Changing a Minibinder Against a DUF5615 Protein

The target is a DUF5615 domain-containing protein from Chloroflexota, possibly one domain of a longer chain. The site is a largely nonpolar helix face and its neighboring loops, against which a 94-residue minibinder lays its first two helices.

Target sequence: MSLRLYLDDCAFSHVLRRLLREAGHDVETPADVVPPLTGKTDLAHWLHAKAVGRVILTRNPKDFEALHTQDPVHSGVLAIDLDNDPTRDMHHRDVVRAIANLEATGVTIAGGFWSLNSYRW

Starting binder: MDRLERLIEEAISYLVFVAEELSESSRSALNRLFSLIAEYLFGASSDPEVRRARAERFFELAREIAEELRRGEPSEVIVKYSDELRRMIEEDRQ

A model of the two together, with the target as the first chain:
Amino acid sequence: MSLRLYLDDCAFSHVLRRLLREAGHDVETPADVVPPLTGKTDLAHWLHAKAVGRVILTRNPKDFEALHTQDPVHSGVLAIDLDNDPTRDMHHRDVVRAIANLEATGVTIAGGFWSLNSYRW
Amino acid sequence: MDRLERLIEEAISYLVFVAEELSESSRSALNRLFSLIAEYLFGASSDPEVRRARAERFFELAREIAEELRRGEPSEVIVKYSDELRRMIEEDRQ
Repeated sequence: MSLRLYLDDCAFSHVLRRLLREAGHDVETPADVVPPLTGKTDLAHWLHAKAVGRVILTRNPKDFEALHTQDPVHSGVLAIDLDNDPTRDMHHRDVVRAIANLEATGVTIAGGFWSLNSYRW
Repeated sequence: MDRLERLIEEAISYLVFVAEELSESSRSALNRLFSLIAEYLFGASSDPEVRRARAERFFELAREIAEELRRGEPSEVIVKYSDELRRMIEEDRQ
């Protein structure tokens, strides 16, 4: 199974991008866009991902949760929540596995705000 | 990456670039406009010829929207093109 993903600035990592692509996902970053969206606001990332039909992957979910609450019409938001204990934070492989676990549930990702932390199996 | 998809993303990013300079008060209207863009581009039909025609029409529309956003009152432009996108979506339905 594969998703069309858009990583926000906070989620971007060369390692995470590589692992997601190796897992078969179509991954776009703000730097891949022309003109680039690097350093732009969460609203810019939101509007872009919504319009091009990409699922947002974010490490800073609060603003995207607010946008989702206002307008649930989008391709989905995948949130990586930070733990109060940083030793419990999701590593890159955990993120990839959580996405695969979410996909395996068969849910419709579009229109949802999904905490990947809940899919750490 | 699909070449047509790349052209669509380029047009959308240009609109986002222009739209980001607008006031926060336009936020709801911008969300609605971009939702209509997505519905037009990725809605109902998977016929490649229909998708290509929609992408070509959107590319021209995006240029018009961006030009008008620079000149005019942003809220009026957003409403105008939201209404036009709704009509275009309805024209494509069976």

All structures and binding effects here are computed rather than measured. Each design changes the binder of the baseline, the best design so far.

Design 1. Changing glutamate 10 to alanine and phenylalanine 34 to tyrosine greatly worsens predicted binding. In the baseline, Glu10 on helix 1 rests against target Val34, and Phe34 on helix 2 against target Leu47 and Ala51. The variant has no reliable pose. A hydroxyl may be costly against that nonpolar surface, but either change could be responsible.

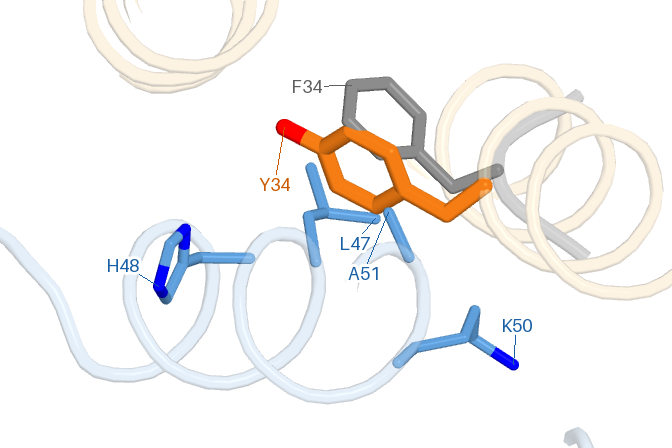
Phenylalanine 34 to tyrosine, overlaid on the baseline pose near target Leu47 and Ala51, with the old side chain gray, the new one orange and target residues blue. Dashes in these pictures mark polar contacts in a single prediction; the discussion ignores those that don't recur across predictions.

Design 2. The pairing of phenylalanine 17 to leucine with leucine 30 to glutamine is predicted to impair binding severely. Phe17 on helix 1 meets the target loop at Pro35, Leu37 and Lys40, while Leu30 on helix 2 only grazes target Leu47. No dependable complex emerges. Leucine keeps position 17 nonpolar, whereas glutamine might disturb the binder's own packing.

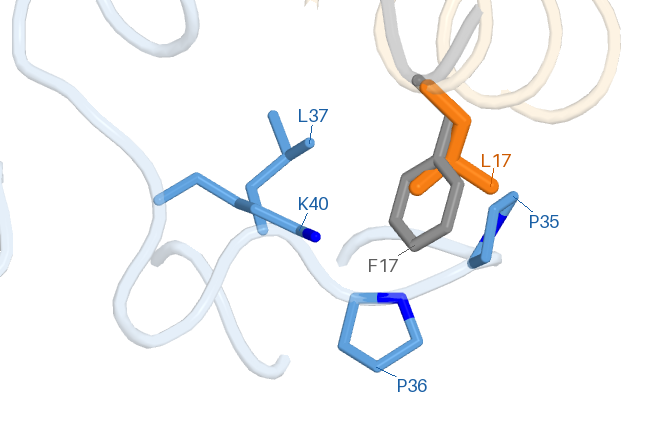
Phenylalanine 17 to leucine, overlaid on the baseline pose beside target Pro35, Leu37 and Lys40.

Design 3. With isoleucine 12 to leucine and phenylalanine 17 to glutamine, the target is expected to be engaged far worse than by the baseline. Ile12 on helix 1 lies against target Ala51 and Val52. The variant's placement is uncertain, perhaps because leucine branches differently there, or because an amide poorly replaces a ring against target Pro35 and Leu37.

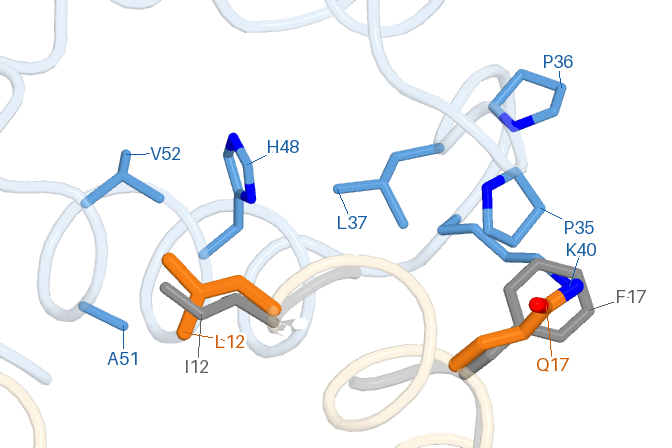
Isoleucine 12 to leucine and phenylalanine 17 to glutamine, overlaid on the baseline pose near target Ala51, Val52, Pro35 and Leu37.

Design 4. The variant with valine 16 to serine and alanine 38 to leucine is predicted to be a much weaker binder. Val16 on helix 1 nestles among target Ala44, Leu47 and His48, and Ala38 on helix 2 touches target Ala51. No pose is convincing. Serine gives up nonpolar surface, and leucine may crowd a close approach between helices.

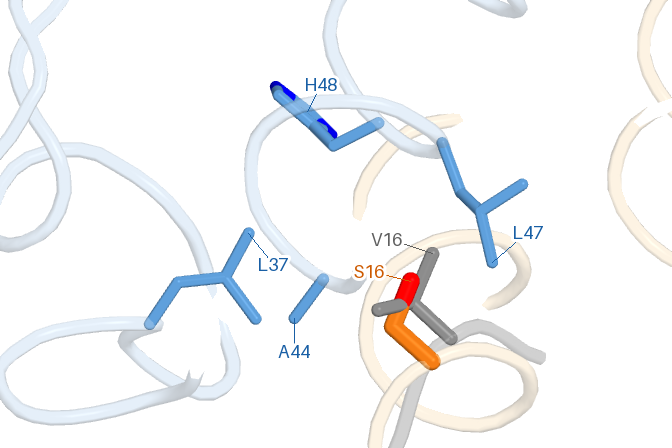
Valine 16 to serine, overlaid on the baseline pose among target Ala44, Leu47 and His48.

Design 5. The computed effect of glutamate 20 to leucine with phenylalanine 34 to alanine is a sharp reduction in binding. Glu20 on helix 1 hydrogen bonds to target Thr41, including its backbone, and leans on target Lys40. Leucine's side chain cannot make such bonds, and alanine leaves little to cover target Leu47. Either loss could explain the lack of a trustworthy pose.

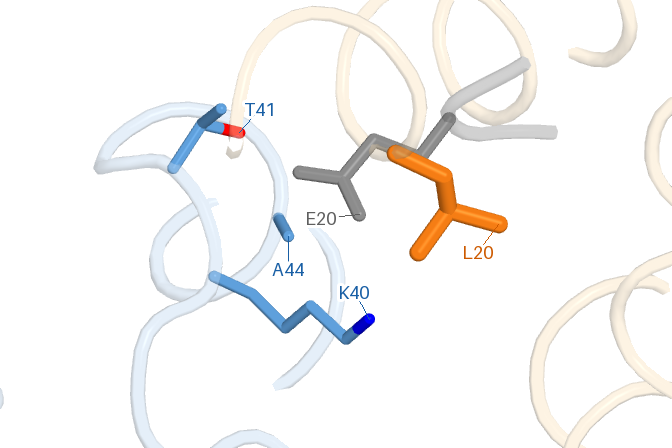
Glutamate 20 to leucine beside target Lys40, Thr41 and Ala44.

Design 6. Changing phenylalanine 17 to leucine and glutamate 73 to aspartate greatly improves predicted binding. Leu17 keeps the ring's contacts with target Pro35, Leu37 and Lys40, while Glu20 shifts its packing from target Thr41 to Ala44. Loop position 73 makes no steady contact before or after. Leucine may fit better, though neither change is tested alone, and suspicion in design 2 now falls on Gln30. This becomes the baseline.

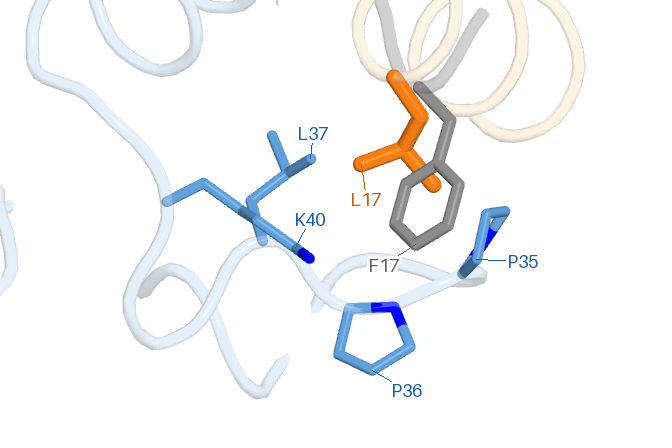
Phenylalanine 17 to leucine against target Pro35, Leu37 and Lys40.

Design 7. Together, serine 13 to phenylalanine and valine 16 to phenylalanine are expected to impair binding badly. Ser13 on helix 1 touches target Pro35 and hydrogen bonds to its backbone. The variant finds no reliable placement. Phenylalanine cannot supply that bond, and a ring at position 16 may overfill the space beside target Ala44 and Leu47.

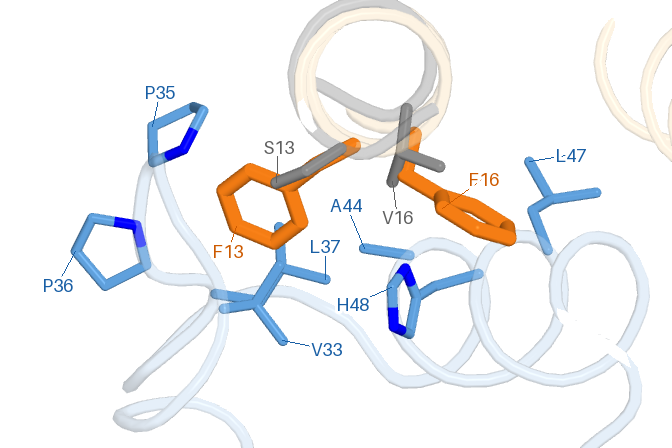
Serine 13 and valine 16 each changed to phenylalanine, overlaid on the baseline pose near target Pro35, Ala44 and Leu47.

Design 8. With glutamate 20 to aspartate and phenylalanine 34 to tyrosine, modelled engagement is far poorer than the baseline's. Aspartate keeps the charge but may be too short to reach target Thr41, and tyrosine again adds a hydroxyl near target Leu47. No credible pose is available to separate these explanations.

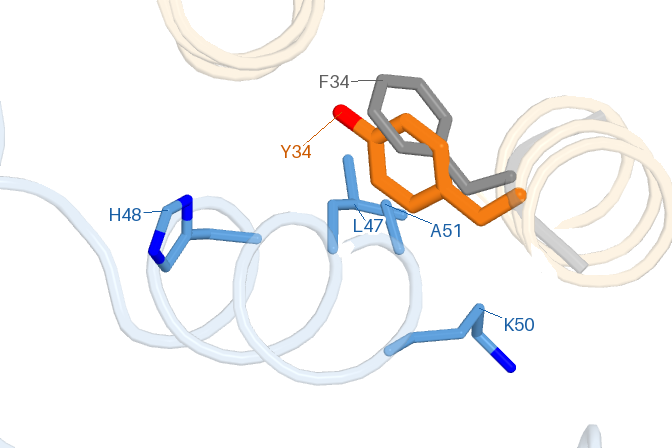
Phenylalanine 34 to tyrosine, overlaid on the baseline pose near target Leu47, Lys50 and Ala51.

Design 9. The variant with arginine 27 to leucine and valine 50 to arginine is predicted to be the stronger binder. On helix 2, Arg27 reaches target Leu43, Leu67 and Gln70, and Leu27 retains Leu67 and Gln70. Removing a charge from this leucine-rich patch plausibly helps. Position 50 on helix 3 has no lasting target contact with either residue, but may contribute indirectly. Both changes enter the baseline.

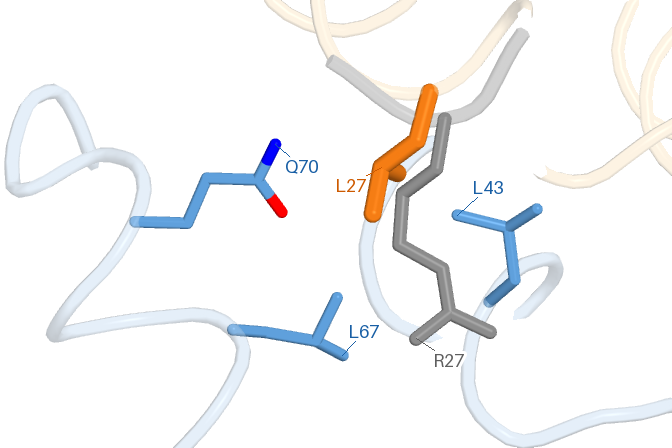
Arginine 27 to leucine near target Leu43, Leu67 and Gln70.

Design 10. What glutamate 9 to tyrosine and leucine 27 to isoleucine do to predicted binding is essentially nothing. On helix 1, Tyr9 keeps the contact with target Val52 and escapes repulsion from target Glu28, but forfeits a salt bridge to target Arg54. Ile27 trades target Leu67 and Gln70 for Leu43, and binder Glu5 loses its salt bridge to target Arg4. Gains and losses may cancel, and the baseline stands.

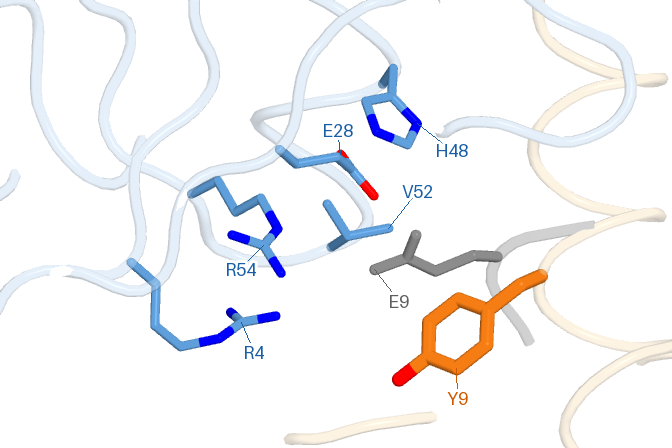
Glutamate 9 to tyrosine among target Glu28, Val52 and Arg54.

Design 11. Changing glutamate 9 to tyrosine and serine 13 to tryptophan leaves predicted binding about steady. Tyr9 now hydrogen bonds to target Glu28 and touches Val33, His48 and Val52. Trp13 bonds to the backbone of target Pro35 and Pro36 and rests on Pro35 and Leu37. However, the salt bridges to target Arg4 and Arg54 disappear, as does packing by binder Glu10 and Ile12 on target Val34 and Val52, respectively. These losses may offset the gains, and neither change is kept.

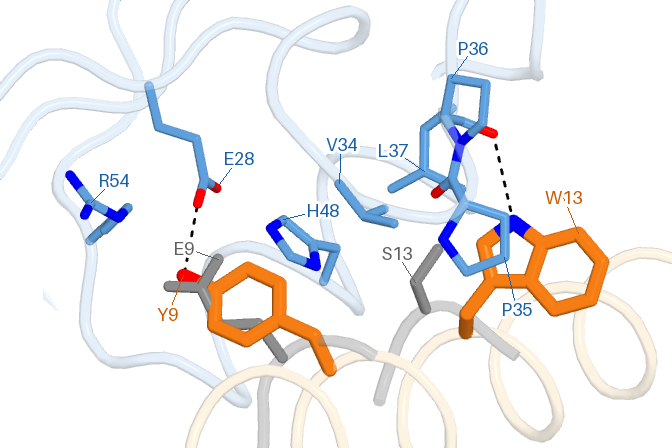
Glutamate 9 to tyrosine and serine 13 to tryptophan near target Glu28, Pro35, Leu37 and His48.

Design 12. The combination of isoleucine 12 to valine and phenylalanine 34 to tyrosine is computed to impair binding heavily. Val12 keeps target Ala51 and Val52 and adds His48, while Tyr34 extends from target Leu47 to Lys50 and Ala51. Binder Glu5 approaches the like charge of target Asp26, but binder Glu9 gains a hydrogen bond to target His48. The contacts do not explain so large a decline.

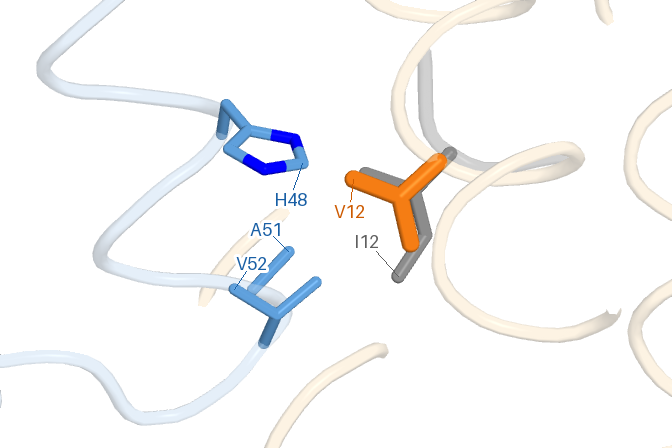
Isoleucine 12 to valine against target His48, Ala51 and Val52.

Design 13. With aspartate 2 to serine and phenylalanine 42 to glutamine, the target is predicted to be engaged better than by the baseline. Phe42 on helix 2 touches target Val52, whereas Gln42 has no steady partner, and neither residue at loop position 2 has one. Binder Glu5 also loses its salt bridge to target Arg4. The contacts do not account for the gain, but the ring appears dispensable. Both changes are carried forward.

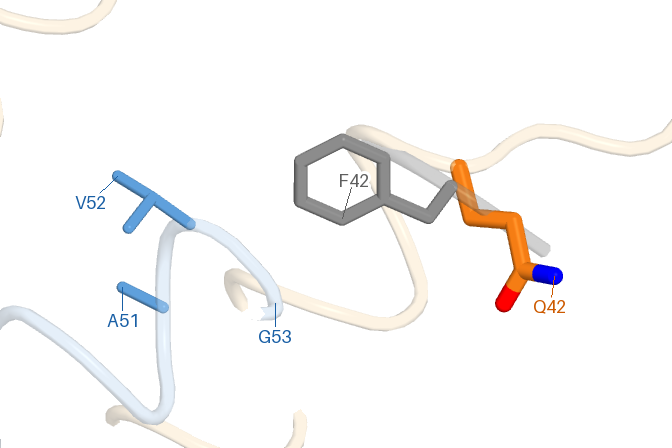
Phenylalanine 42 to glutamine near target Ala51, Val52 and Gly53.

Design 14. The variant with valine 16 to glutamate and leucine 27 to valine is expected to be a far weaker binder. It has no dependable pose. Glutamate would bury a charge against target Ala44 and Leu47, a likely penalty, while the shorter valine may fall away from target Leu67 and Gln70.

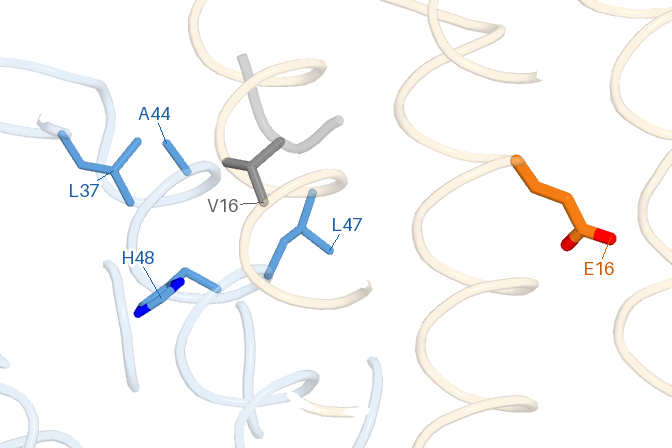
Valine 16 to glutamate, overlaid on the baseline pose among target Ala44, Leu47 and His48.

Design 15. The modelled effect of asparagine 31 to glutamate with phenylalanine 34 to tyrosine is a steep reduction in binding. Asn31 on helix 2 hydrogen bonds to target Trp46 and lies against target Asp71, which glutamate could repel. The variant cannot be placed with confidence, and Tyr34 remains an equally plausible cause.

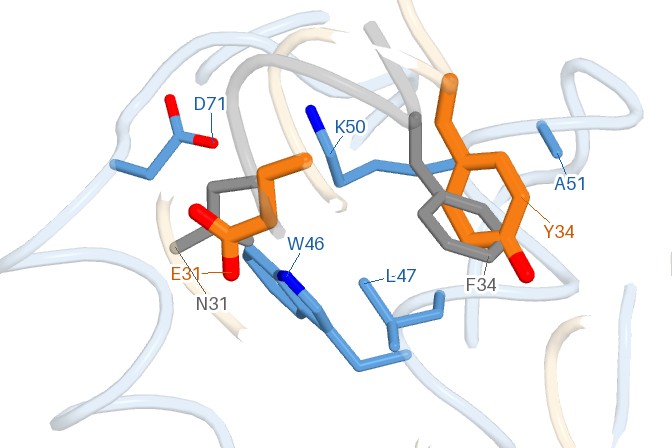
Asparagine 31 to glutamate and phenylalanine 34 to tyrosine near target Trp46, Leu47 and Asp71.

Design 16. Changing valine 16 to proline and isoleucine 37 to tryptophan worsens predicted binding markedly. Proline lacks a backbone amide hydrogen and may kink helix 1 where it meets target Ala44, Leu47 and His48. Ile37 on helix 2 only brushes target Ala51, and tryptophan may not fit there. No convincing complex results.

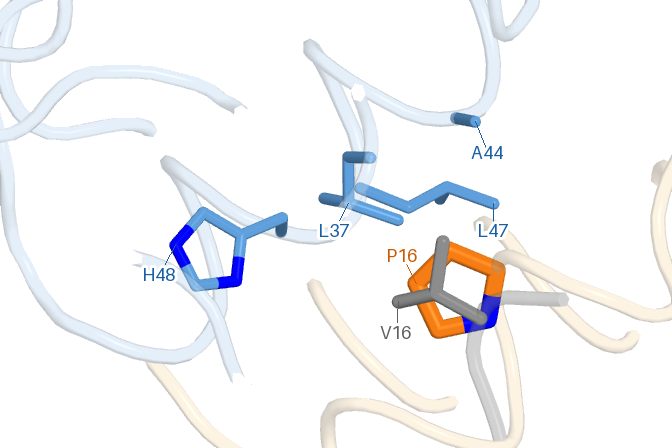
Valine 16 to proline beside target Ala44, Leu47 and His48.

Design 17. Leucine 17 to tryptophan, paired with phenylalanine 34 to tyrosine, is predicted to impair binding greatly. Trp17 keeps target Pro35 and Lys40 but loses Leu37, while Tyr34 adds target Ala51. Binder Val16 parts from target Leu47, and binder Glu20 loses a hydrogen bond to target Thr41. New salt bridges to target Arg4, Arg54 and Lys40 apparently cannot compensate for a loosened center.

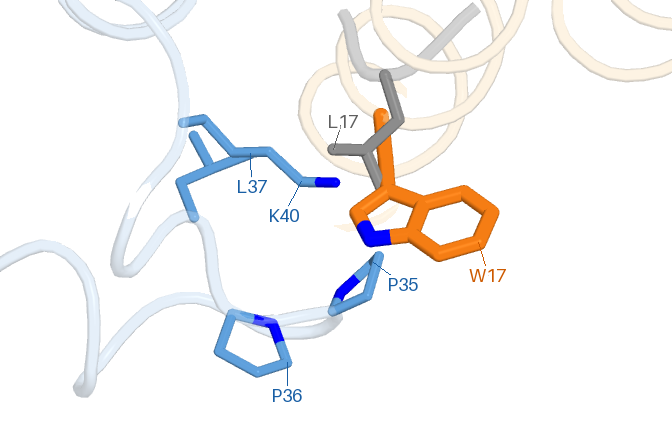
Leucine 17 to tryptophan beside target Pro35, Leu37 and Lys40.

Design 18. With isoleucine 12 to tryptophan and serine 35 to glutamate, computed engagement falls far below the baseline's. Tryptophan may be too large for the spot against target Ala51 and Val52. Ser35 on helix 2 skims target Lys50, Asp71 and Val73, so glutamate would face both attraction and repulsion. The variant's pose is unresolved.

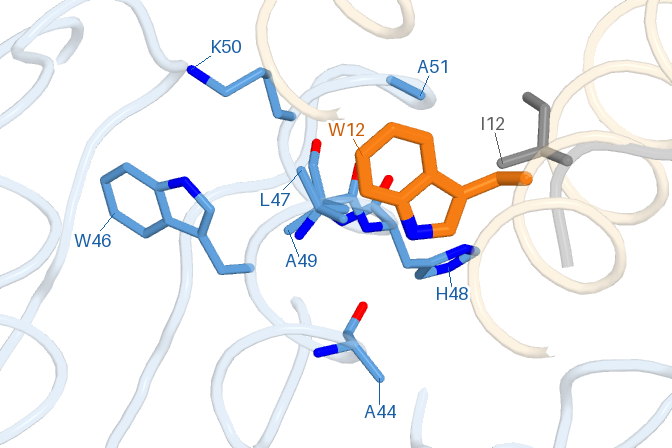
Isoleucine 12 to tryptophan, overlaid on the baseline pose near target Leu47, His48 and Ala51.

Design 19. The variant with alanine 19 to isoleucine and leucine 27 to aspartate is predicted to be much the weaker binder. Ala19 on helix 1 just reaches target Leu47, where extra bulk could hold the helices apart. Aspartate brings a short, charged side chain toward target Leu67. No reliable pose distinguishes the effects.

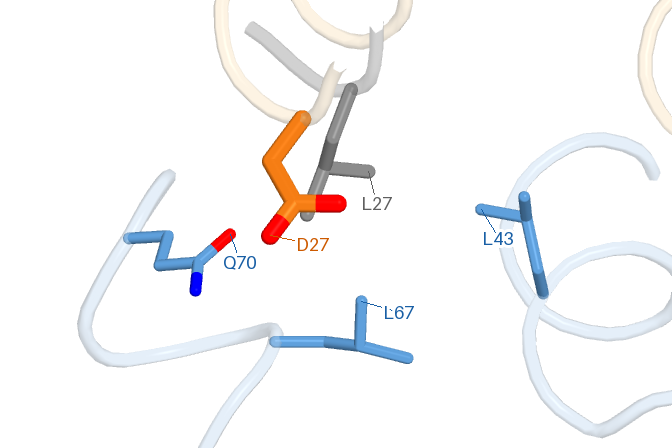
Leucine 27 to aspartate, overlaid on the baseline pose near target Leu43, Leu67 and Gln70.

The best overall is design 13, which carries Ser2, Leu17, Leu27, Gln42, Arg50 and Asp73. It has a confidently modelled interface and is predicted to bind far better than the starting binder.

Final binder: MSRLERLIEEAISYLVLVAEELSESSLSALNRLFSLIAEYLQGASSDPERRRARAERFFELAREIAEELRRGDPSEVIVKYSDELRRMIEEDRQ

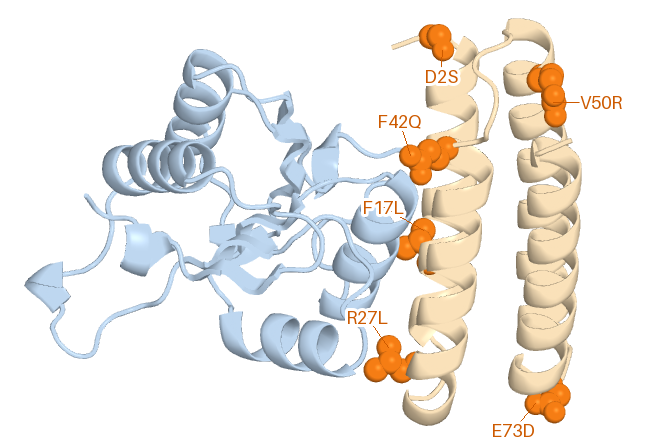
The final complex, with the target pale blue, the binder pale orange and side chains that differ from the start as orange spheres.

Because the changes come in pairs, each positional preference is an inference. The predictions favor a closely fitted nonpolar center, with binder Ile12, Val16, Leu30, Phe34 and a small Ala38 covering the target helix from Ala44 to Val52. On its flanks they favor leucine at binder position 17, against target Pro35 and Leu37, and leucine or isoleucine at 27, near target Leu43 and Leu67. They also favor retaining hydrogen bonds from binder Ser13 to the backbone of target Pro35, from Glu20 to target Thr41, and from Asn31 to target Trp46.

The binder's rim is more forgiving, accepting tyrosine at 9 together with tryptophan at 13, and glutamine at 42. The predictions argue against bulk at binder positions 12, 16, 19 and 38, polar residues or proline at 16, charge at 27, and tyrosine at 34, which accompanies a large predicted loss every time it appears.